The target is a bacterial DUF4326 domain-containing protein, possibly just one domain of it.

Target sequence: MIKIIKINKYKRLVNEYYIGRNFGNLEGSVLGNKFKINRDGDRKEVIEKYRKWLWKEVKKKEGKVWNELMMLVKEVKAGKDIYLSCWCKPLECHGDVIKSCIEWLIKEGH

Starting minibinder sequence: NLAELYESDIYETDRIVREDPDMDADEYEQAISFLEYIISELENNEEAVASLTEAERRERIRISKRFLRRARRAYRRWLRRMNQ

Predicted structure:
């Protein structure tokens, strides 16, 4: 099971994986959203750009993004509940794209 | 200790709000969330303030609230720019 939650960096959960960008001493994820609201469009446009970017990375089947996704796939296939944490909840965000991507990868036999 | 971590975090957060030219909504909300959490901890968690005198505790709350107001103002200005 994959849940998307708002991060509390002072009270991290077991099996929590931060998927946001660098902020101060909080180290960003390779899955962090490279697209920013305003600069790259509104929230919906930014999420769509992220989706297209992520699918291009997935098609490579190699590299840091692929390796991170495969680690998450392995955790879910092992029956673990995982928490993807970011700052955007309750709003729609790139975490929803990542969740869908992991679910699709599992369905396709990865 | 926890008080030192929170102090470091409020100053780092305020610096980012003041100096980062490439903030977006998520980063402003992140800064605001950090400051709100720390203020609540300084007000309500005796372990967070165990190493502080009462005067030091009050001063850190005052500073943290000042930084929070600054972050909120910066976010409002950013939102207005988005609507232009």
């Amino acid at each position: 099971m994959i849940k998307i939650i708002k991060i509390n960096k002072y009270k991290r959960l077991v099996n929590e994986y931060y998927i946001g960008r660098n902020f101060g001493n909080l180290e960003g994820s390779v899955l962090g959203n490279k697209f920013k609201i305003n600069r790259d469009g509104d929230r919906k446009e930014v999420i769509e750009k992220y989706r297209k970017w992520l699918w291009k990375e997935v098609k490579k089947k190699e590299g840091k993004v692929w390796n991170e996704l495969m680690m998450l796939v392995k955790e879910v296939k092992a029956g673990k509940d995982i928490y993807l944490s970011c700052w955007c909840k309750p709003l729609e965000c790139h975490g929803d794209v990542i969740k869908s991507c992991i679910e699709w990868l599992i369905k396709e036999g990865h | 200790n926890l008080a030192e971590l929170y102090e470091s975090d409020i100053y780092e957060t305020d610096r980012i709000v003041r100096e980062d030219p490439d903030m977006d909504a998520d980063e402003y909300e992140q800064a605001i969330s950090f400051l709100e959490y720390i203020i609540s901890e300084l007000e309500n968690n005796e372990e967070a303030v165990a190493s502080l005198t009462e005067a030091e505790r009050r001063e850190r709350i005052r500073i943290s609230k000042r930084f929070l107001r600054r972050a909120r103002r910066a976010y409002r200005r950013w939102l207005r720019r988005m609507n232009q």

All structures and binding outcomes here are computed, not measured in experiments.

Can E27D/F34L be ordered without worrying about losing binding? Yes, binding is predicted to improve. In the binder's second helix, Asp27 keeps the salt bridges that Glu27 makes with target Arg21 and Lys36, but leaves target Phe23. Binder Phe34 rests against target Lys9, Phe23 and Trp87, whereas Leu34 only grazes target Lys9 and Tyr10. Meanwhile, binder Asp24 gains packing against target Ile37 and a hydrogen bond to its backbone. The smaller side chains may let the binder's loop settle closer, though neither can be credited alone. This candidate becomes the parent sequence.

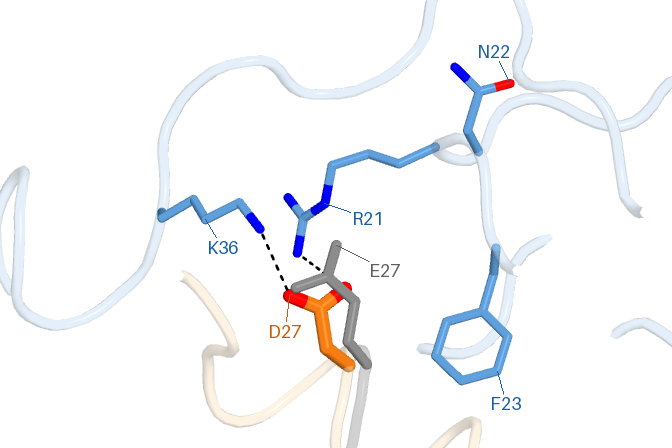
E27D is shown near target Arg21, Phe23 and Lys36, with the old side chain gray, the new one orange and target residues blue. Dashes in these pictures mark polar contacts in a single prediction; some don't hold up in repeat predictions, and the text doesn't count them.

Is the L79R candidate better, worse or tied with the parent sequence? It is predicted to tie. Binder position 79, in the third helix, makes no lasting contact with the target as leucine or arginine, which probably explains why the added charge matters little. Leu79 stays.

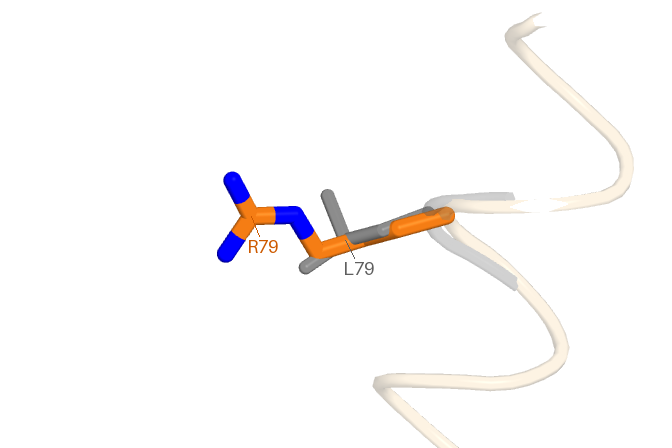
L79R is shown with no target residue close enough to draw.

How does L5H/D9K/A31S affect the bound state? It is predicted to be greatly destabilised, and no reliable pose emerges. In the parent sequence, first-helix Leu5 lies against target Tyr10, and second-helix Ala31 brushes target Phe23. Binder Asp9 forms a salt bridge with target Lys9 and hydrogen bonds with target Tyr10 and Asn25. Putting a positive charge beside that lysine is a plausible cause, but the substitutions are not separated. None is kept.

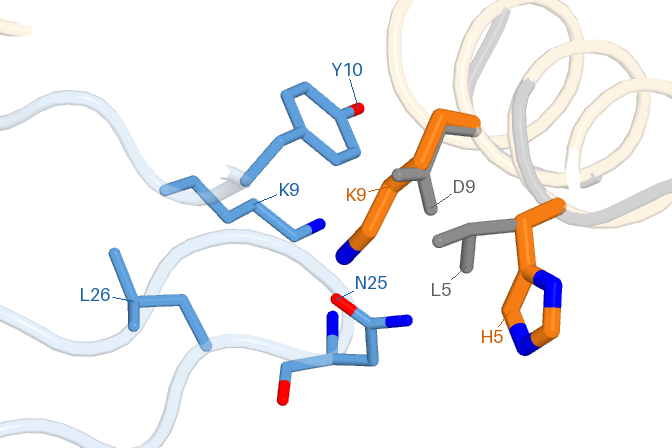
D9K and L5H are shown near target Lys9, Tyr10 and Asn25, with the candidate laid onto the parent sequence's pose.

Does D24E/D27A/L34M impair binding? Yes, predicted binding is weaker. In the binder's loop, the longer Glu24 still pairs with target Arg21 but loses target Ile37. Binder Ala27 touches target Phe23 but cannot form salt bridges with target Arg21 and Lys36, while binder Met34 reaches target Lys9, Phe23 and Trp87. Binder Asp22 also loses its backbone hydrogen bond to target Lys36 and its salt bridge with target Arg39. The lost polar contacts seem to outweigh the added packing, and the candidate is dropped.

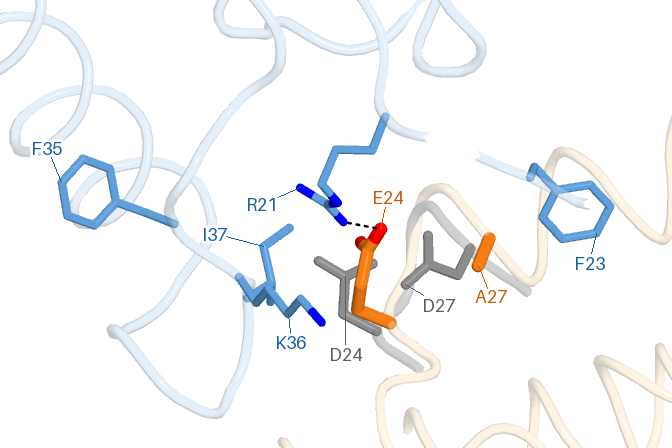
D24E and D27A are shown near target Arg21, Phe23, Lys36 and Ile37.

Is D9E/A31R/I38L a good idea or a bad idea for binding? A bad one, with a large predicted drop. Binder Glu9 retains its polar links to target Lys9 and Tyr10 but loses the one to target Asn25. In the second helix, Arg31 presses on target Phe23, and Leu38 meets target Tyr10 as isoleucine does. Binder Glu12 leaves target Gly24, and binder Thr13 and Ile16 leave target Phe23. The longer side chains at 9 or 31 may push the first helix away. The parent sequence stands.

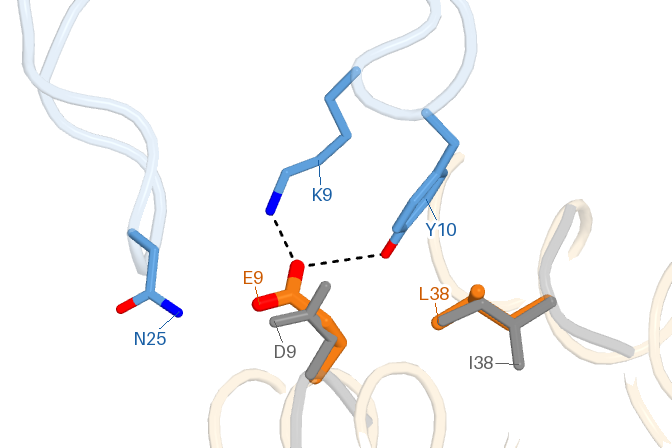
D9E and I38L are shown near target Lys9, Tyr10 and Asn25.

Can Q30A be ordered without putting binding at risk? Yes, binding is predicted to improve greatly. Gln30, in the binder's second helix, sits against target Phe23 and Trp87 and hydrogen bonds to the tryptophan. Alanine gives up that bond yet still touches both rings. Binder Glu29 gains a salt bridge with target Lys6, while binder Asp26 loses one with target Arg43. A small nonpolar side chain probably lets the helix fit this aromatic surface more snugly. Ala30 joins the parent sequence.

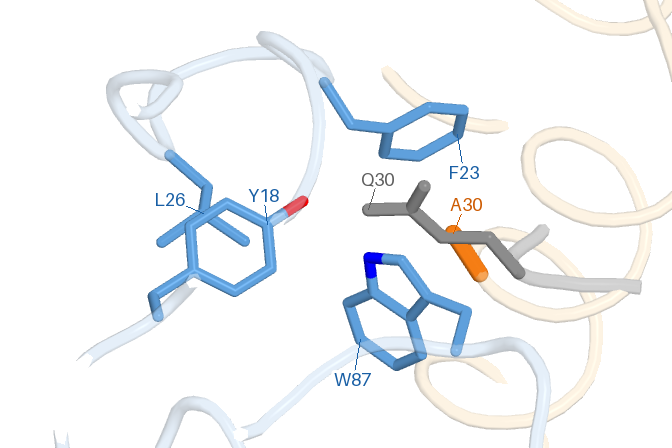
Q30A is shown near target Tyr18, Phe23, Leu26 and Trp87.

Which tag fits S64A: better, worse or tie? The prediction is a tie. Neither serine nor alanine at this position in the binder's third helix holds a contact with the target, so the hydroxyl seems to offer the interface little. Ser64 stays.

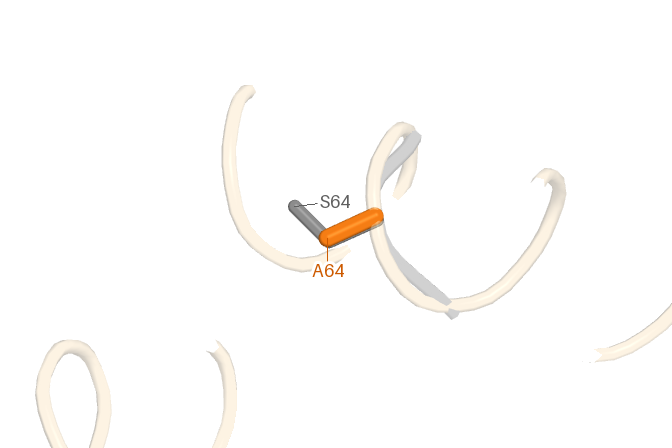
S64A is shown with no target residue near enough to appear.

How would you characterise the impact of D22S on the bound state? Its predicted stability is essentially unaltered. The binder's loop loses the salt bridges from Asp22 to target Lys36 and Arg39. Serine, however, keeps the backbone hydrogen bond to target Lys36 and adds a side-chain one. The charge here appears dispensable, perhaps because exposed salt bridges compete with water. Asp22 is retained.

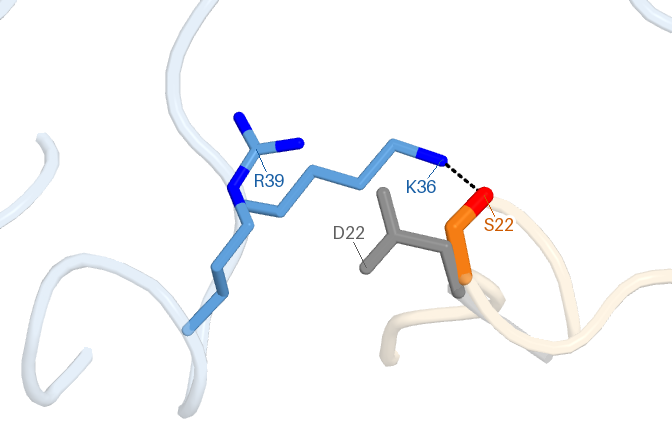
D22S is shown beside target Lys36 and Arg39.

Does L34M weaken binding? No, predicted binding is left intact. Binder Leu34 now rests against target Lys9 and Tyr10, and methionine trades that tyrosine for target Phe23 and Trp87. Either nonpolar side chain seems to serve. This hints that the loss with D24E/D27A/L34M comes from positions 24 or 27, although the parent sequence differs. Leu34 stays.

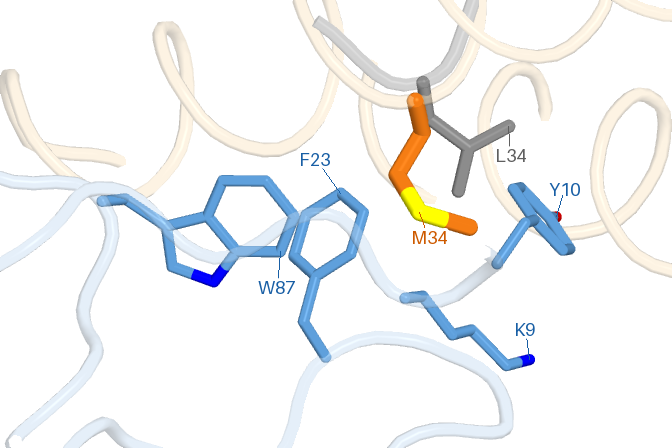
L34M is shown among target Lys9, Tyr10, Phe23 and Trp87.

What about E29Q: good or bad for binding? Neither, really, as predicted binding holds steady. Glu29, in the binder's second helix, pairs with target Lys6 and leans on target Trp87, while neutral glutamine only skims them. That salt bridge is therefore unlikely to be the main reason for the gain with Q30A. The substitution is not adopted.

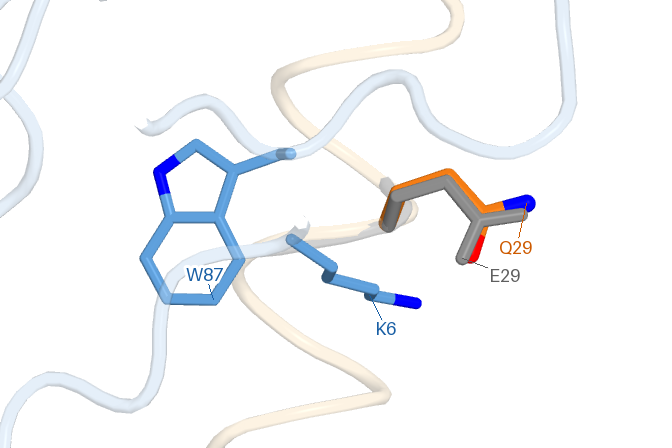
E29Q is shown beside target Lys6 and Trp87.

Is D9N/D22R safe to order as far as binding goes? No, binding is predicted to fall sharply. Binder Asn9 hydrogen bonds to target Lys9 and Tyr10, but the salt bridge and the link to target Asn25 are gone. Binder Arg22 keeps only the backbone hydrogen bond to target Lys36, and puts a positive charge near that lysine and target Arg39. Since serine is tolerated at 22, the likely causes are the lost charge at 9, repulsion at 22, or both. Neither substitution is kept.

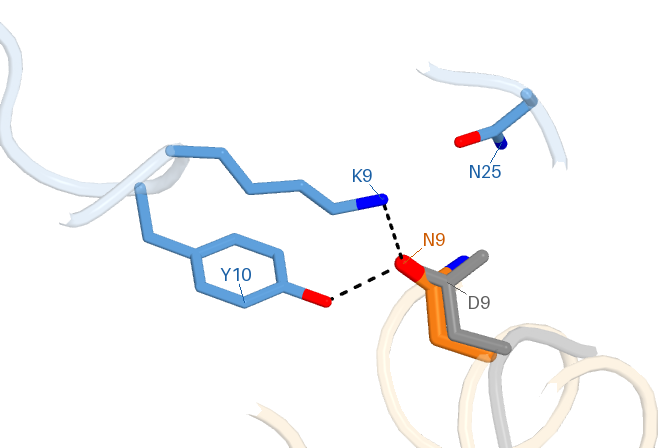
D9N is shown near target Lys9, Tyr10 and Asn25.

Does D24Y come out better, worse or tied? It is predicted to be worse. Binder Tyr24 lies against target Lys36 and Arg39, giving up the aspartate's salt bridge with target Arg21 and its hydrogen bond to the backbone of target Ile37. Binder Asp26 picks up target Arg21, but binder Asp22 loses its backbone bond to target Lys36 and its pairing with target Arg39. The short carboxylate at 24 appears to anchor the loop, and it stays.

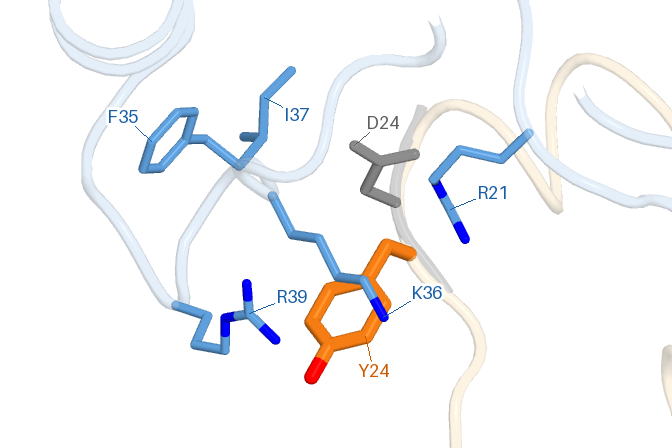
D24Y is shown near target Arg21, Lys36, Ile37 and Arg39.

What does D27E/A30E do to the bound state? It is predicted to destabilise it severely. Binder Glu27 keeps the salt bridges to target Arg21 and Lys36 and touches target Phe23, while binder Glu30 adds a hydrogen bond to target Trp87. Yet binder Asp24 loses target Ile37, and binder Glu29 loses target Lys6. This undoes contacts gained when positions 27 and 30 were shortened, suggesting that longer side chains prop the binder away. A charge against aromatic rings may add to the cost. The candidate is set aside.

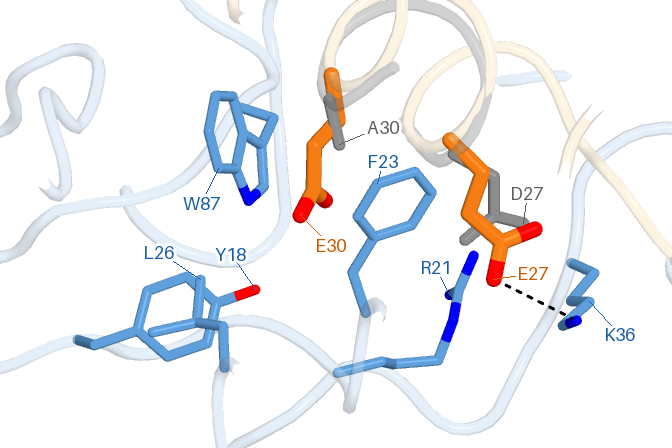
D27E and A30E are shown near target Arg21, Phe23, Lys36 and Trp87.

Is binding impaired by L5M? No, it is predicted to stay about the same. Methionine in the binder's first helix covers target Tyr10 as leucine does, and binder Ala31 gains packing against target Phe23. The two similarly sized nonpolar residues seem interchangeable here, so Leu5 remains.

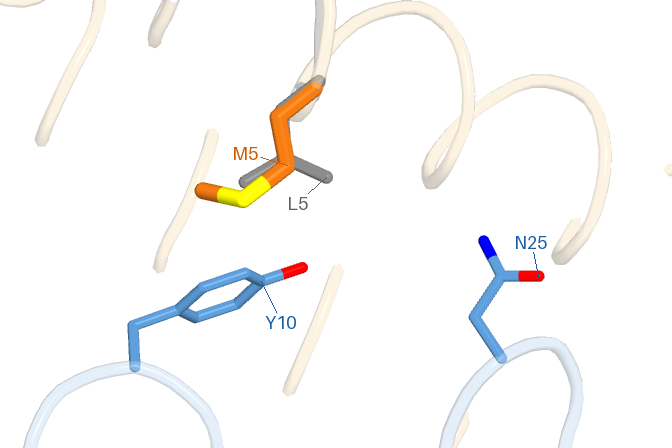
L5M is shown near target Tyr10 and Asn25.

Is M82V a good move or a bad one for binding? Neither, since predicted affinity hardly shifts. Near the end of the binder's third helix, Met82 touches target Ile37 and Asn38, and the shorter valine reaches only the asparagine. The lost contact probably contributes little. Met82 stays.

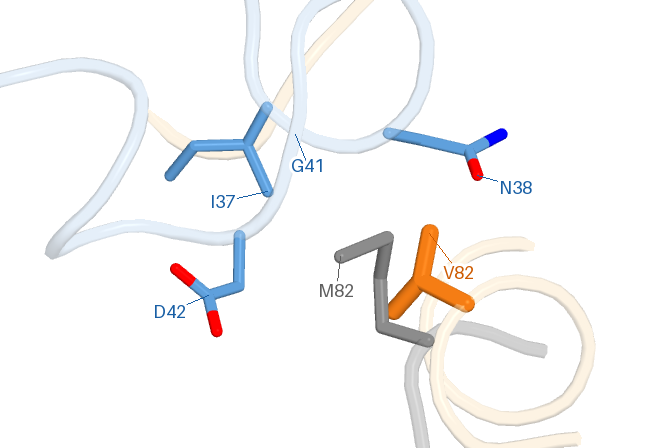
M82V is shown near target Ile37 and Asn38.

Can D9M/D26Y/A30M be ordered with no worry about binding? No, predicted binding drops steeply, and the complex cannot be modelled with confidence. Methionine at binder position 9 cannot reproduce the aspartate's polar bonds to target Lys9, Tyr10 and Asn25. Tyrosine adds bulk where binder Asp26 only grazes target Arg21, Trp87 and Cys88, and binder Met30 may crowd target Phe23 and Trp87. Without a trustworthy pose these remain guesses. The parent sequence is unchanged.

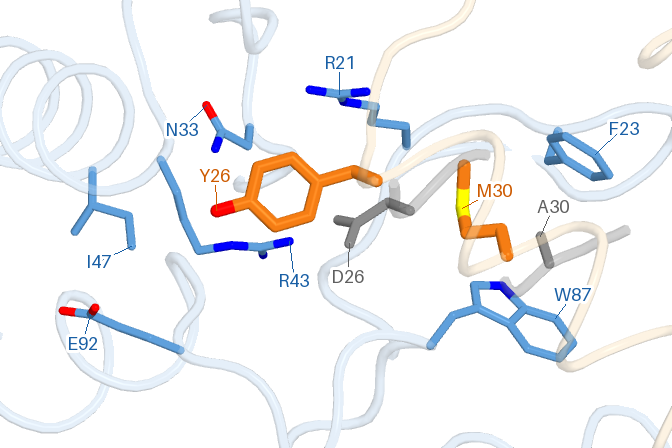
D26Y and A30M are shown near target Arg21, Phe23, Arg43 and Trp87.

How should D24L be tagged: better, worse or tie? Worse, by a wide predicted margin. Binder Leu24 rests against target Arg21 and Lys36, but its side chain can neither pair with the arginine nor hydrogen bond to the backbone of target Ile37. Binder Asp22 again loses its backbone bond to target Lys36 and its salt bridge with target Arg39. Leucine is close to aspartate in size, so the missing carboxylate is the likely problem. Asp24 is kept.

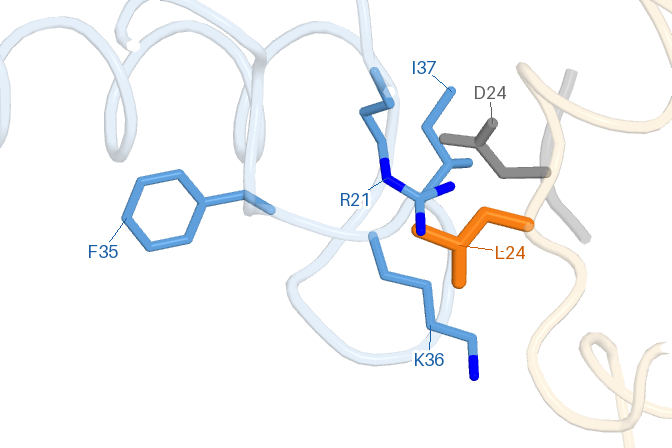
D24L is shown near target Arg21, Phe35, Lys36 and Ile37.

How does the bound state respond to L5E/I16V/S40E? It is predicted to be stabilised. Binder Glu5 still lies against target Tyr10 and adds a salt bridge with target Lys9. Binder Val16 keeps the contact with target Phe23, while position 40, in the second helix, has no stable contact before or after. Binder Ser8 and Glu12 now engage target Asn25, and binder Asp27 meets target Phe23. The new charge pair and a closer-fitting first helix may explain the gain, though no substitution is isolated. All three enter the parent sequence.

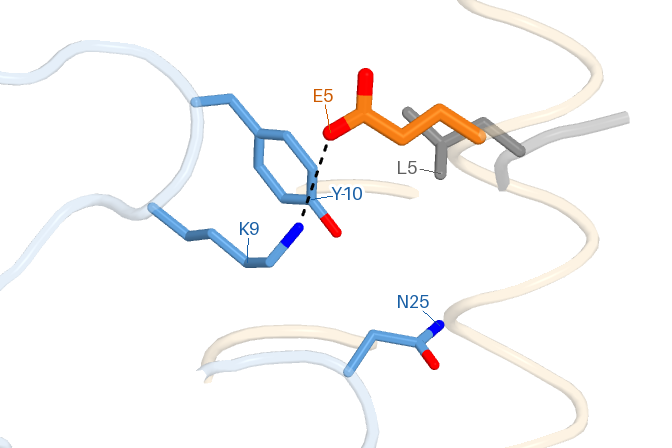
L5E is shown near target Lys9, Tyr10 and Asn25.

Does E5R/S8Y/A30P impair binding? Yes, predicted binding is heavily impaired. Binder Arg5 still touches target Tyr10 but loses the salt bridge with target Lys9. Binder Tyr8 leans on target Asn25 where serine makes a hydrogen bond. Binder Pro30 still meets target Phe23 and Trp87, but proline lacks the backbone amide hydrogen that a helix relies on. Binder Val16 and Asp27 also leave target Phe23, although binder Asp26 regains target Arg43. Repulsion, bulk and helix strain could all contribute, and the candidate is dropped.

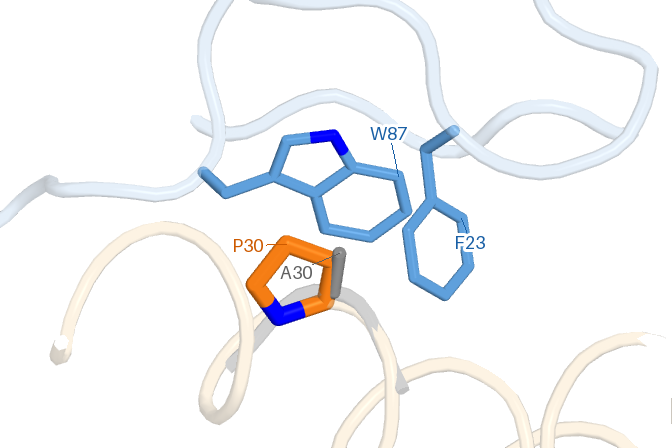
A30P is shown beside target Phe23 and Trp87.

The best design overall carries L5E/I16V/E27D/Q30A/F34L/S40E. It has a confidently modelled interface and is predicted to bind far better than the starting design.

Final sequence: NLAEEYESDIYETDRVVREDPDMDADDYEAAISLLEYIIEELENNEEAVASLTEAERRERIRISKRFLRRARRAYRRWLRRMNQ

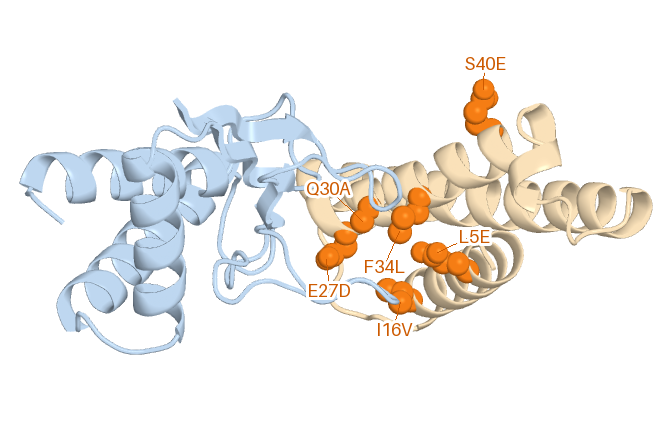
The final complex is shown with the target pale blue, the binder pale orange and the side chains that differ from the start as orange spheres.

For this target, the predictions favor short acidic side chains facing its basic residues and compact nonpolar ones against its aromatic rings. The clearest cases are binder Asp24, which links target Arg21 to the backbone of target Ile37, and binder Ala30, which fits against target Phe23 and Trp87. The best candidates also have binder Asp27 facing target Arg21 and Lys36, and binder Asp9 and Glu5 facing target Lys9, though these positions gain or lose predicted binding only in combined substitutions.

Leucine or methionine serves at binder position 34. Binder Tyr6, Tyr37 and Ile38 cover target Tyr10, and binder Thr13 and Val16 cover target Phe23, but their individual worth is untested. Binder positions 22, 29, 64, 79 and 82 tolerate the single substitutions tried.

The predictions argue against replacing binder Asp24 or Asp9, placing positive charges near target Lys9, Lys36 or Arg39, and putting a long side chain or proline at binder position 30.